# An antibody Fv against a Methylobacterium DUF6894 domain-containing protein

Target sequence: MPQRYFFRLVHAETVIEDPTGVVADDLDQALVEALAAIAELRTEGELPGDAGDWQLEIKDEAGILLSTLHLD

Starting Fv, numbered sequentially along each chain: VH: QVQLVQSGAEVKKPGASVKLSCKASGFILSISAISWVRQAPGQGLEWMGEIRNDLGKTNYAQKFQGRVTITADTSTSTAYMELSSLRSEDTAVYYCARVRRAPIEGGKFIFVNILDSWGQGTLVTVSS VL: DIQMTQSPSSLSASVGDKVTITCHASQGIENDLAWYQQKPGKAPKPLIYAAKYLQSGVPSRFSGGGSGADYTLTISSLQPEDFATYYCQQYFSTPDTFGQGTKVEIK

All structures and binding effects described here are computed predictions, not measurements.

## CDR-H3 and the light-chain edge

The first mutant changes heavy-chain Phe109 and light-chain Phe92 to Leu. Phe109, in CDR-H3, lies against target Phe7, Leu9, Ile16 and Asp18 and makes a main-chain hydrogen bond with target Glu17, while Phe92, in CDR-L3, rests on target Val23. The mutant ranks level with the starting design, which stays. Leu109 keeps only the hydrogen bond and the Asp18 contact, and Leu92 just grazes target Arg4 and Val23. Apparently neither ring is essential.

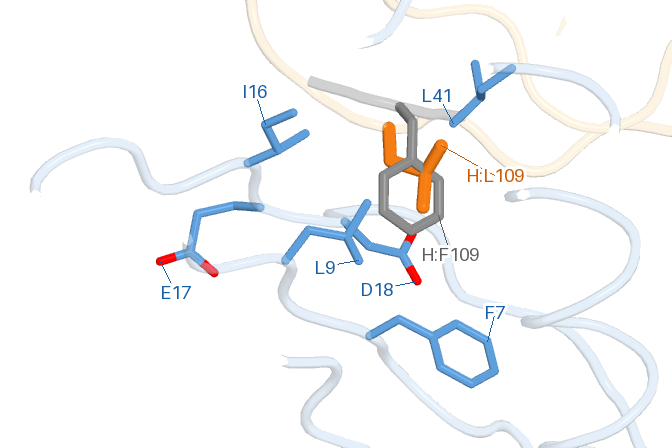
Heavy-chain Phe109 to Leu near target Phe7, Leu9, Ile16, Glu17 and Asp18, with the old side chain gray, the new one orange and target residues blue. The close-ups each come from a single predicted structure, whose polar contacts are dashed; the text counts only contacts that most of the models share.

Next comes light-chain Phe92 to Leu alone, replacing the ring on target Val23. Again the ranking is essentially unchanged. Leu92 hardly reaches the target, so this packing probably contributes little.

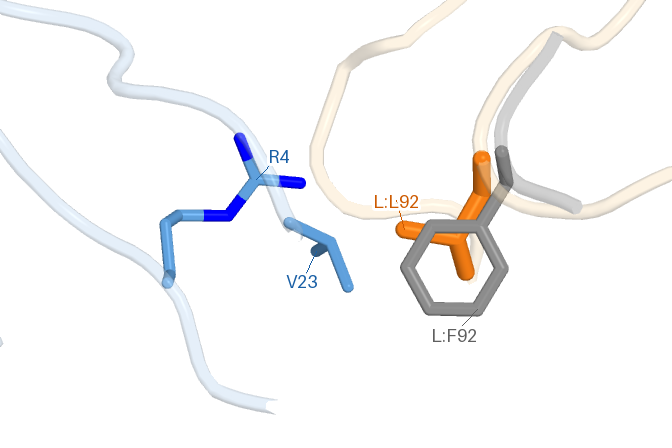
Light-chain Phe92 to Leu beside target Arg4 and Val23.

Two CDR-H3 mutations follow, heavy-chain Lys108 to Gln and Val112 to Ser. Lys108 leans on target Glu17 and Pro19, whereas Val112 has no stable contact. The pair ranks better and becomes the best design so far. Gln108 retains only Pro19, Ser112 stays off the target, and heavy-chain Ile28 now reaches target Thr43. These contacts do not clearly explain the gain, and neither mutation can be credited alone.

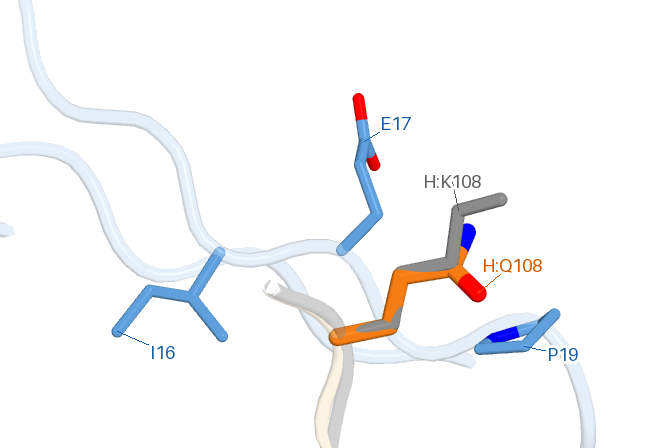
Heavy-chain Lys108 to Gln near target Ile16, Glu17 and Pro19.

On that background, heavy-chain Ala102 goes to Glu and Phe111 to Asn. Ala102 sits against target Ala37 and Leu41, with a backbone hydrogen bond to target Glu40. Phe111 covers target Phe7, Gly21, Val22 and Ala37 and has a backbone hydrogen bond to target Thr20. This combination is computed to be strongly unfavorable. Glu102 touches Phe7 and Ala37 but brings its negative charge close to target Asp18, and Asn111 keeps only Thr20 and Gly21. Heavy-chain Arg100 and Arg101 also lose contacts with Glu40. Charge repulsion and lost hydrophobic packing are both plausible causes.

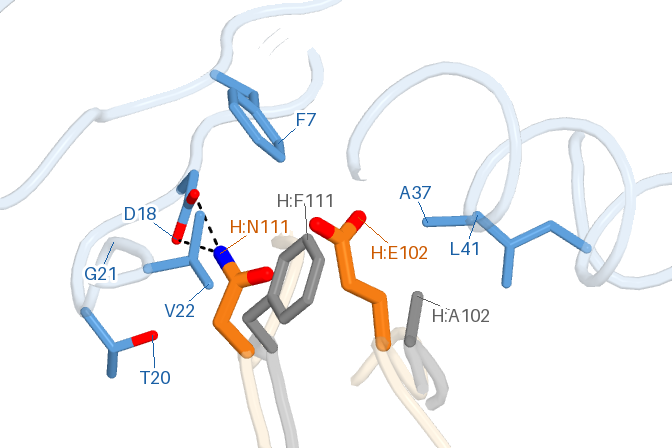
Heavy-chain Phe111 to Asn and Ala102 to Glu among target Phe7, Asp18, Val22, Ala37 and Leu41.

## CDR-H1 and CDR-H2 along the target helix

Heavy-chain Ile28, the CDR-H1 residue touching target Thr43, is changed to Leu. The ranking holds steady. Leu28 makes the same contact, which suggests that either branching pattern serves here.

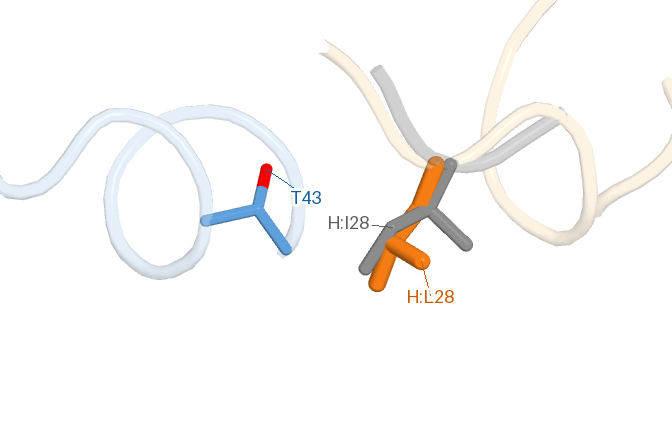
Heavy-chain Ile28 to Leu beside target Thr43.

In CDR-H2, heavy-chain Asp54 only brushes target Ala36. Changing it to Met is computed to be neutral. Met54 does pack against Ala36, and heavy-chain Arg100 gains a salt bridge to target Glu44, but neither brings a discernible benefit.

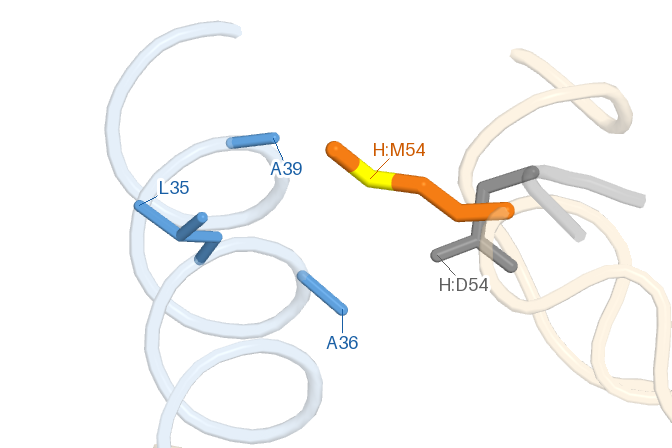
Heavy-chain Asp54 to Met near target Leu35, Ala36 and Ala39.

Heavy-chain Asp54 to Glu lengthens that same side chain while keeping its charge. This mutant ranks alongside the best design so far without replacing it. Glu54 also reaches target Ala36. Since a hydrophobic and an acidic residue fare alike, the position seems permissive.

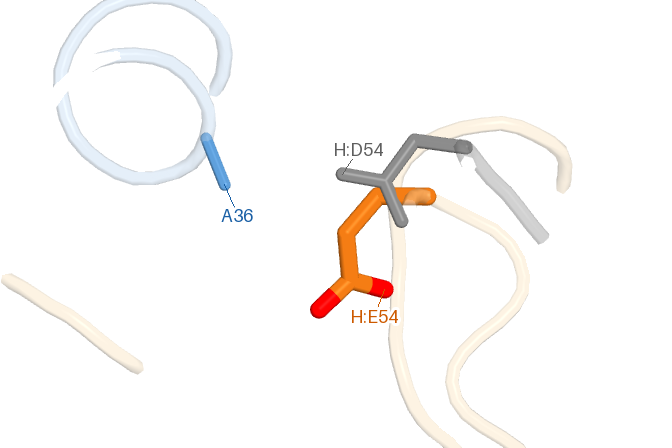
Heavy-chain Asp54 to Glu beside target Ala36.

## Arginines and the CDR-H3 loop

The next mutant combines heavy-chain Arg100 to Asn with Phe111 to Val. Arg100 forms salt bridges with target Glu40 and Glu46, and Phe111 fills the patch around target Phe7 and Val22. It ranks far worse. No reliable bound arrangement is predicted, so there are no new contacts to read. Losing a charged anchor and a hydrophobic one together may be too much, though their shares cannot be separated.

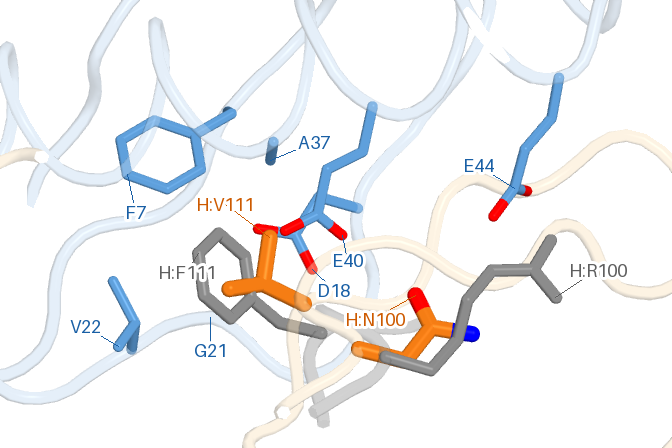
Heavy-chain Phe111 to Val and Arg100 to Asn, with target Phe7, Val22, Ala37, Glu40 and Glu44.

Heavy-chain Arg52 and Gln108 are then both changed to Tyr. Arg52, in CDR-H2, pairs with target Glu33, and Gln108 touches target Pro19. The result is computed to be unfavorable. Tyr108 contacts target Glu17 as well as Pro19, but Tyr52 finds no lasting partner. The missing salt bridge is the likelier cause, although neither mutation is tried alone.

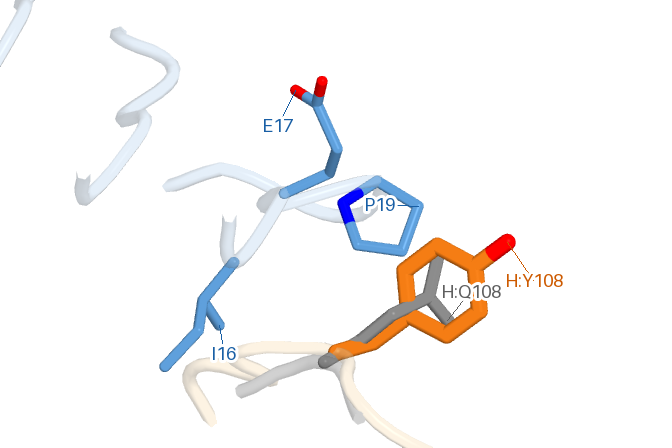
Heavy-chain Gln108 to Tyr near target Ile16, Glu17 and Pro19.

Heavy-chain Pro103, in CDR-H3, makes only glancing contact with target Glu40 and Glu46. With Ser in its place the design ranks better, and the mutation is carried forward. Ser103 itself merely skims target Leu41 and Glu46. Elsewhere, heavy-chain Leu55 meets target Gln29, and heavy-chain Lys57 and Arg98 form salt bridges with target Asp25 and Glu40, respectively, while heavy-chain Arg100 stops packing on Glu40. Removing proline's backbone constraint may let the loop, and the Fv with it, settle differently.

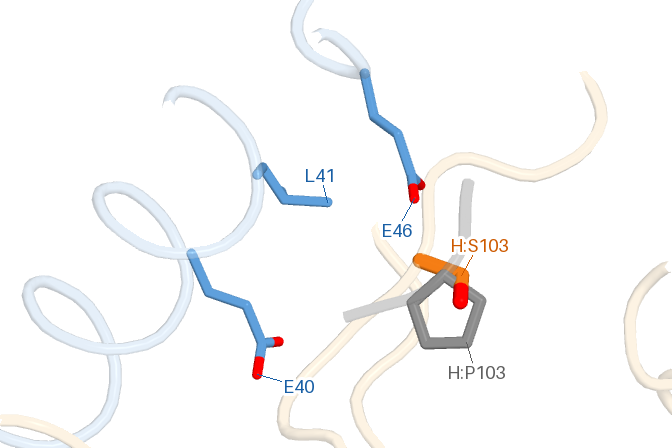
Heavy-chain Pro103 to Ser near target Glu40, Leu41 and Glu46.

## Hydrophobic contacts across the interface

Light-chain Phe92, still on target Val23, now becomes Met. The ranking does not move appreciably, and Phe stays. Met92 preserves the contact that Leu nearly lost, yet both are neutral, again suggesting a minor site.

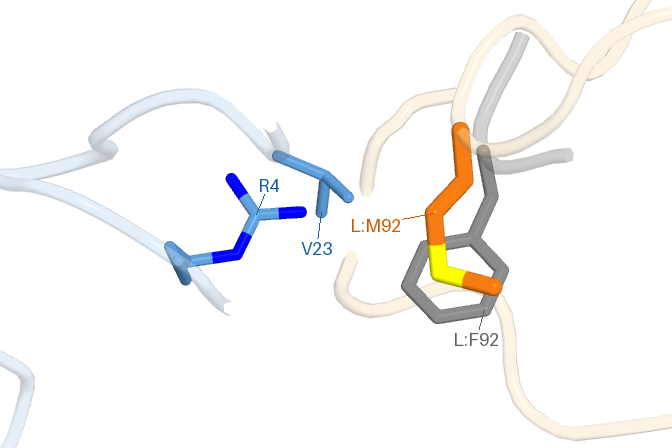
Light-chain Phe92 to Met beside target Arg4 and Val23.

Heavy-chain Phe109 to Thr replaces a ring that now touches target Phe7, Asp18, Ala37 and Leu41. The mutation is computed to make little difference and is not kept. Like Leu earlier, Thr109 retains the Asp18 contact and the main-chain hydrogen bond to target Glu17. Heavy-chain Lys57's neighbors aside, contacts shift within CDR-H3: heavy-chain Arg100 and Ala102 gain packing, and heavy-chain Arg98 loses its bridge to target Glu40. Backbone pairing with the target strand probably matters more here than side-chain bulk.

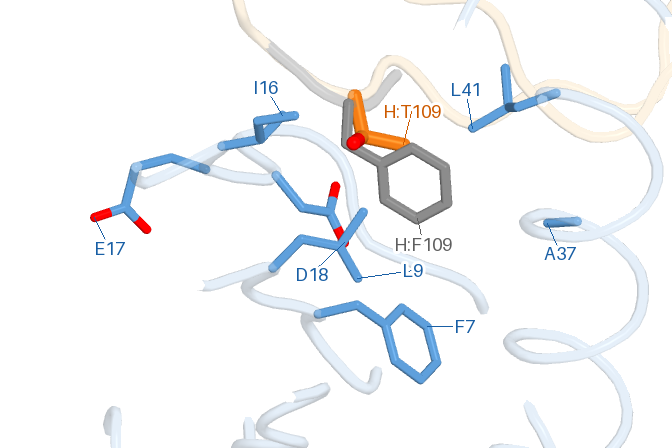
Heavy-chain Phe109 to Thr among target Phe7, Glu17, Asp18, Ala37 and Leu41.

Another mutant pairs heavy-chain Ile31 to Tyr with Ile110 to Leu. Ile31, in CDR-H1, rests on target Ala39, and Ile110 on target Pro19. It ranks about even with the best design so far, which is retained. Tyr31 shifts to target Thr43, and Leu110 stays on Pro19. The three contacts that arrived with heavy-chain Ser103 disappear without evident cost, so they may not be what made that mutation favorable.

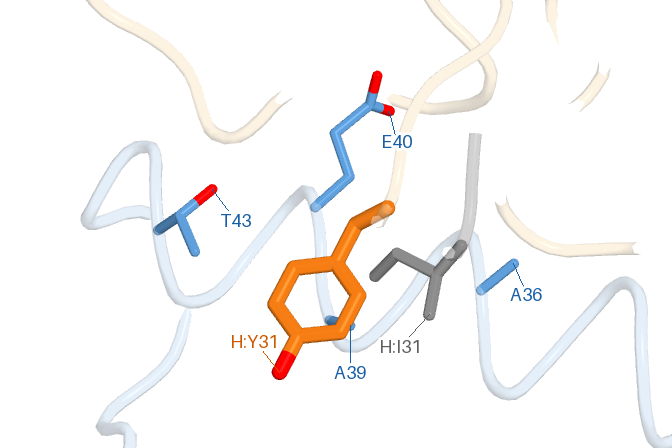
Heavy-chain Ile31 to Tyr near target Ala36, Ala39, Glu40 and Thr43.

## CDR-H3 between the target's helix and strands

Heavy-chain Arg100, currently bridging target Glu44 and Glu46, is changed to Lys. This is computed to be favorable and gives a new best design so far. Lys100 keeps both salt bridges and adds one to target Glu40, while heavy-chain Ile104 gains packing and a backbone hydrogen bond with Glu46. The compact ammonium group may fit this acidic cluster more easily than arginine's broad guanidinium.

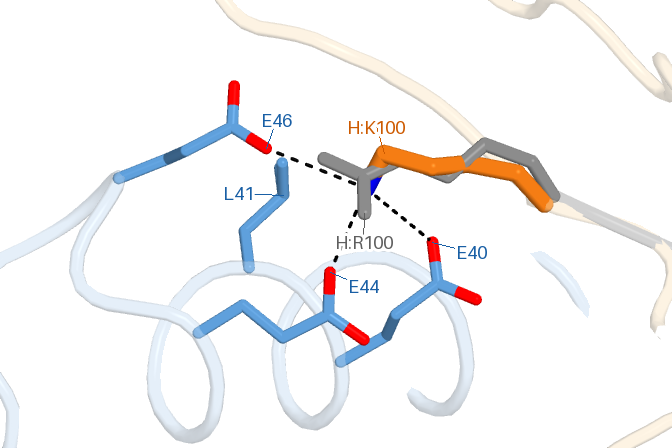
Heavy-chain Arg100 to Lys among target Glu40, Leu41, Glu44 and Glu46.

Heavy-chain Phe111 to Ile alters the residue lying on target Phe7, Asp18, Gly21 and Val22. The mutant ranks worse, so Phe remains. Ile111 keeps most of these contacts and the backbone hydrogen bond to target Thr20, but loses Asp18. Hydrophobicity alone seems insufficient: the patch probably suits a large, flat ring, which also fits the results for the Asn and Val double mutants.

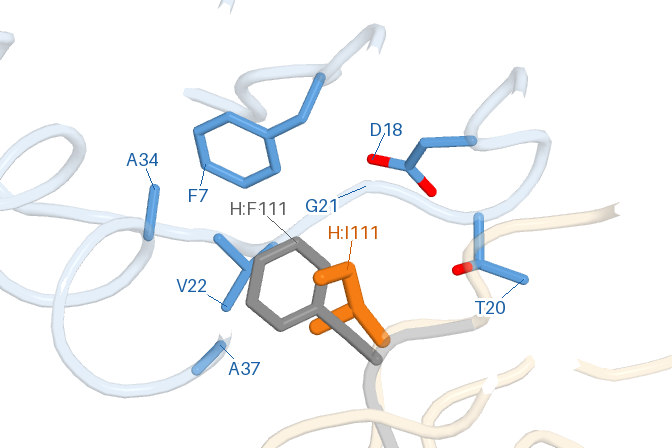
Heavy-chain Phe111 to Ile among target Phe7, Asp18, Thr20, Gly21 and Val22.

Heavy-chain Asp54 to Ala is then combined with Phe109 to Ile. In the best design so far, Asp54 contacts target Val32 and Ala36, and Phe109 contacts target Leu9, Asp18 and Leu41. The mutant ranks better, and both mutations are kept. Ala54 lies lightly against the helix, while Ile109 packs on target Ile16, Asp18 and Leu41 and preserves the hydrogen bond to target Glu17. Heavy-chain Arg101 gains a salt bridge to target Glu33 and packing on Ala36, although heavy-chain Arg98, Lys100 and Arg101 each lose an interaction with target Glu40.

A small, uncharged residue at 54 may make room for Arg101, and β-branched Ile may suit the strand pairing. Met54 and Thr109 were each neutral, however, so charge removal or branching alone seems insufficient, and the credit cannot be divided.

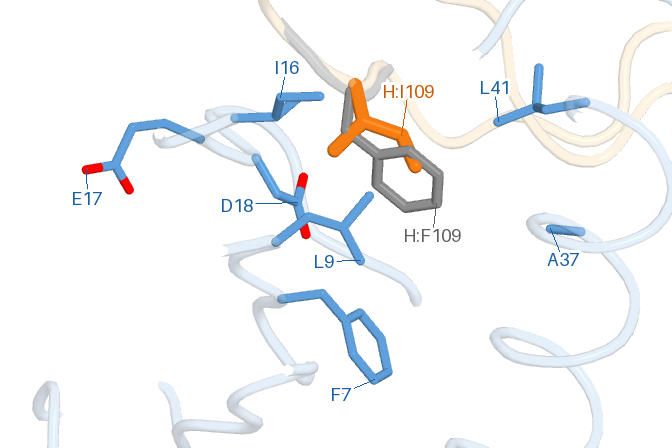
Heavy-chain Phe109 to Ile among target Leu9, Ile16, Glu17, Asp18 and Leu41.

## The whole interface

That mutant is the best overall. It ranks far better than the start, and its interface is predicted with confidence. It carries six heavy-chain mutations: Asp54 to Ala, Arg100 to Lys, Pro103 to Ser, Lys108 to Gln, Phe109 to Ile and Val112 to Ser.

Final design: VH: QVQLVQSGAEVKKPGASVKLSCKASGFILSISAISWVRQAPGQGLEWMGEIRNALGKTNYAQKFQGRVTITADTSTSTAYMELSSLRSEDTAVYYCARVKRASIEGGQIIFSNILDSWGQGTLVTVSS VL: DIQMTQSPSSLSASVGDKVTITCHASQGIENDLAWYQQKPGKAPKPLIYAAKYLQSGVPSRFSGGGSGADYTLTISSLQPEDFATYYCQQYFSTPDTFGQGTKVEIK

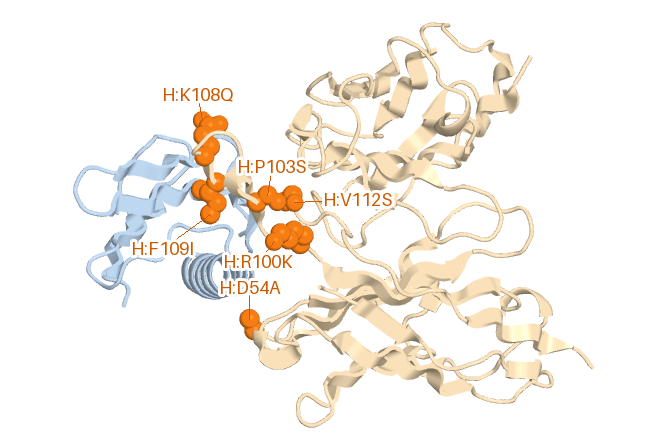
The final complex, with the target pale blue, the binder pale orange and side chains that differ from the start as orange spheres.

The predictions favor a binder that meets this target's acidic helix with positive charge. Heavy-chain Lys100 and Arg98 serve the cluster around target Glu44 and Glu46, with Lys preferred to Arg at 100, while heavy-chain Arg52 and Arg101 engage target Glu33. Light-chain Glu30 and Asp32 pair with target Arg4, though they were never varied.

Alongside these charges, the predictions favor an aromatic ring at heavy-chain 111 over target Phe7 and Val22, main-chain pairing between heavy-chain 109 and target Glu17, and Ser over Pro at heavy-chain 103. The side chain at 109 can vary, as can those at heavy-chain 28 and 54 and light-chain 92. The clearest thing to avoid is shrinking heavy-chain Phe111. On the weaker evidence of double mutants, also avoid an acid at heavy-chain 102, near target Asp18, and the loss of positive charge at heavy-chain 52 or 100.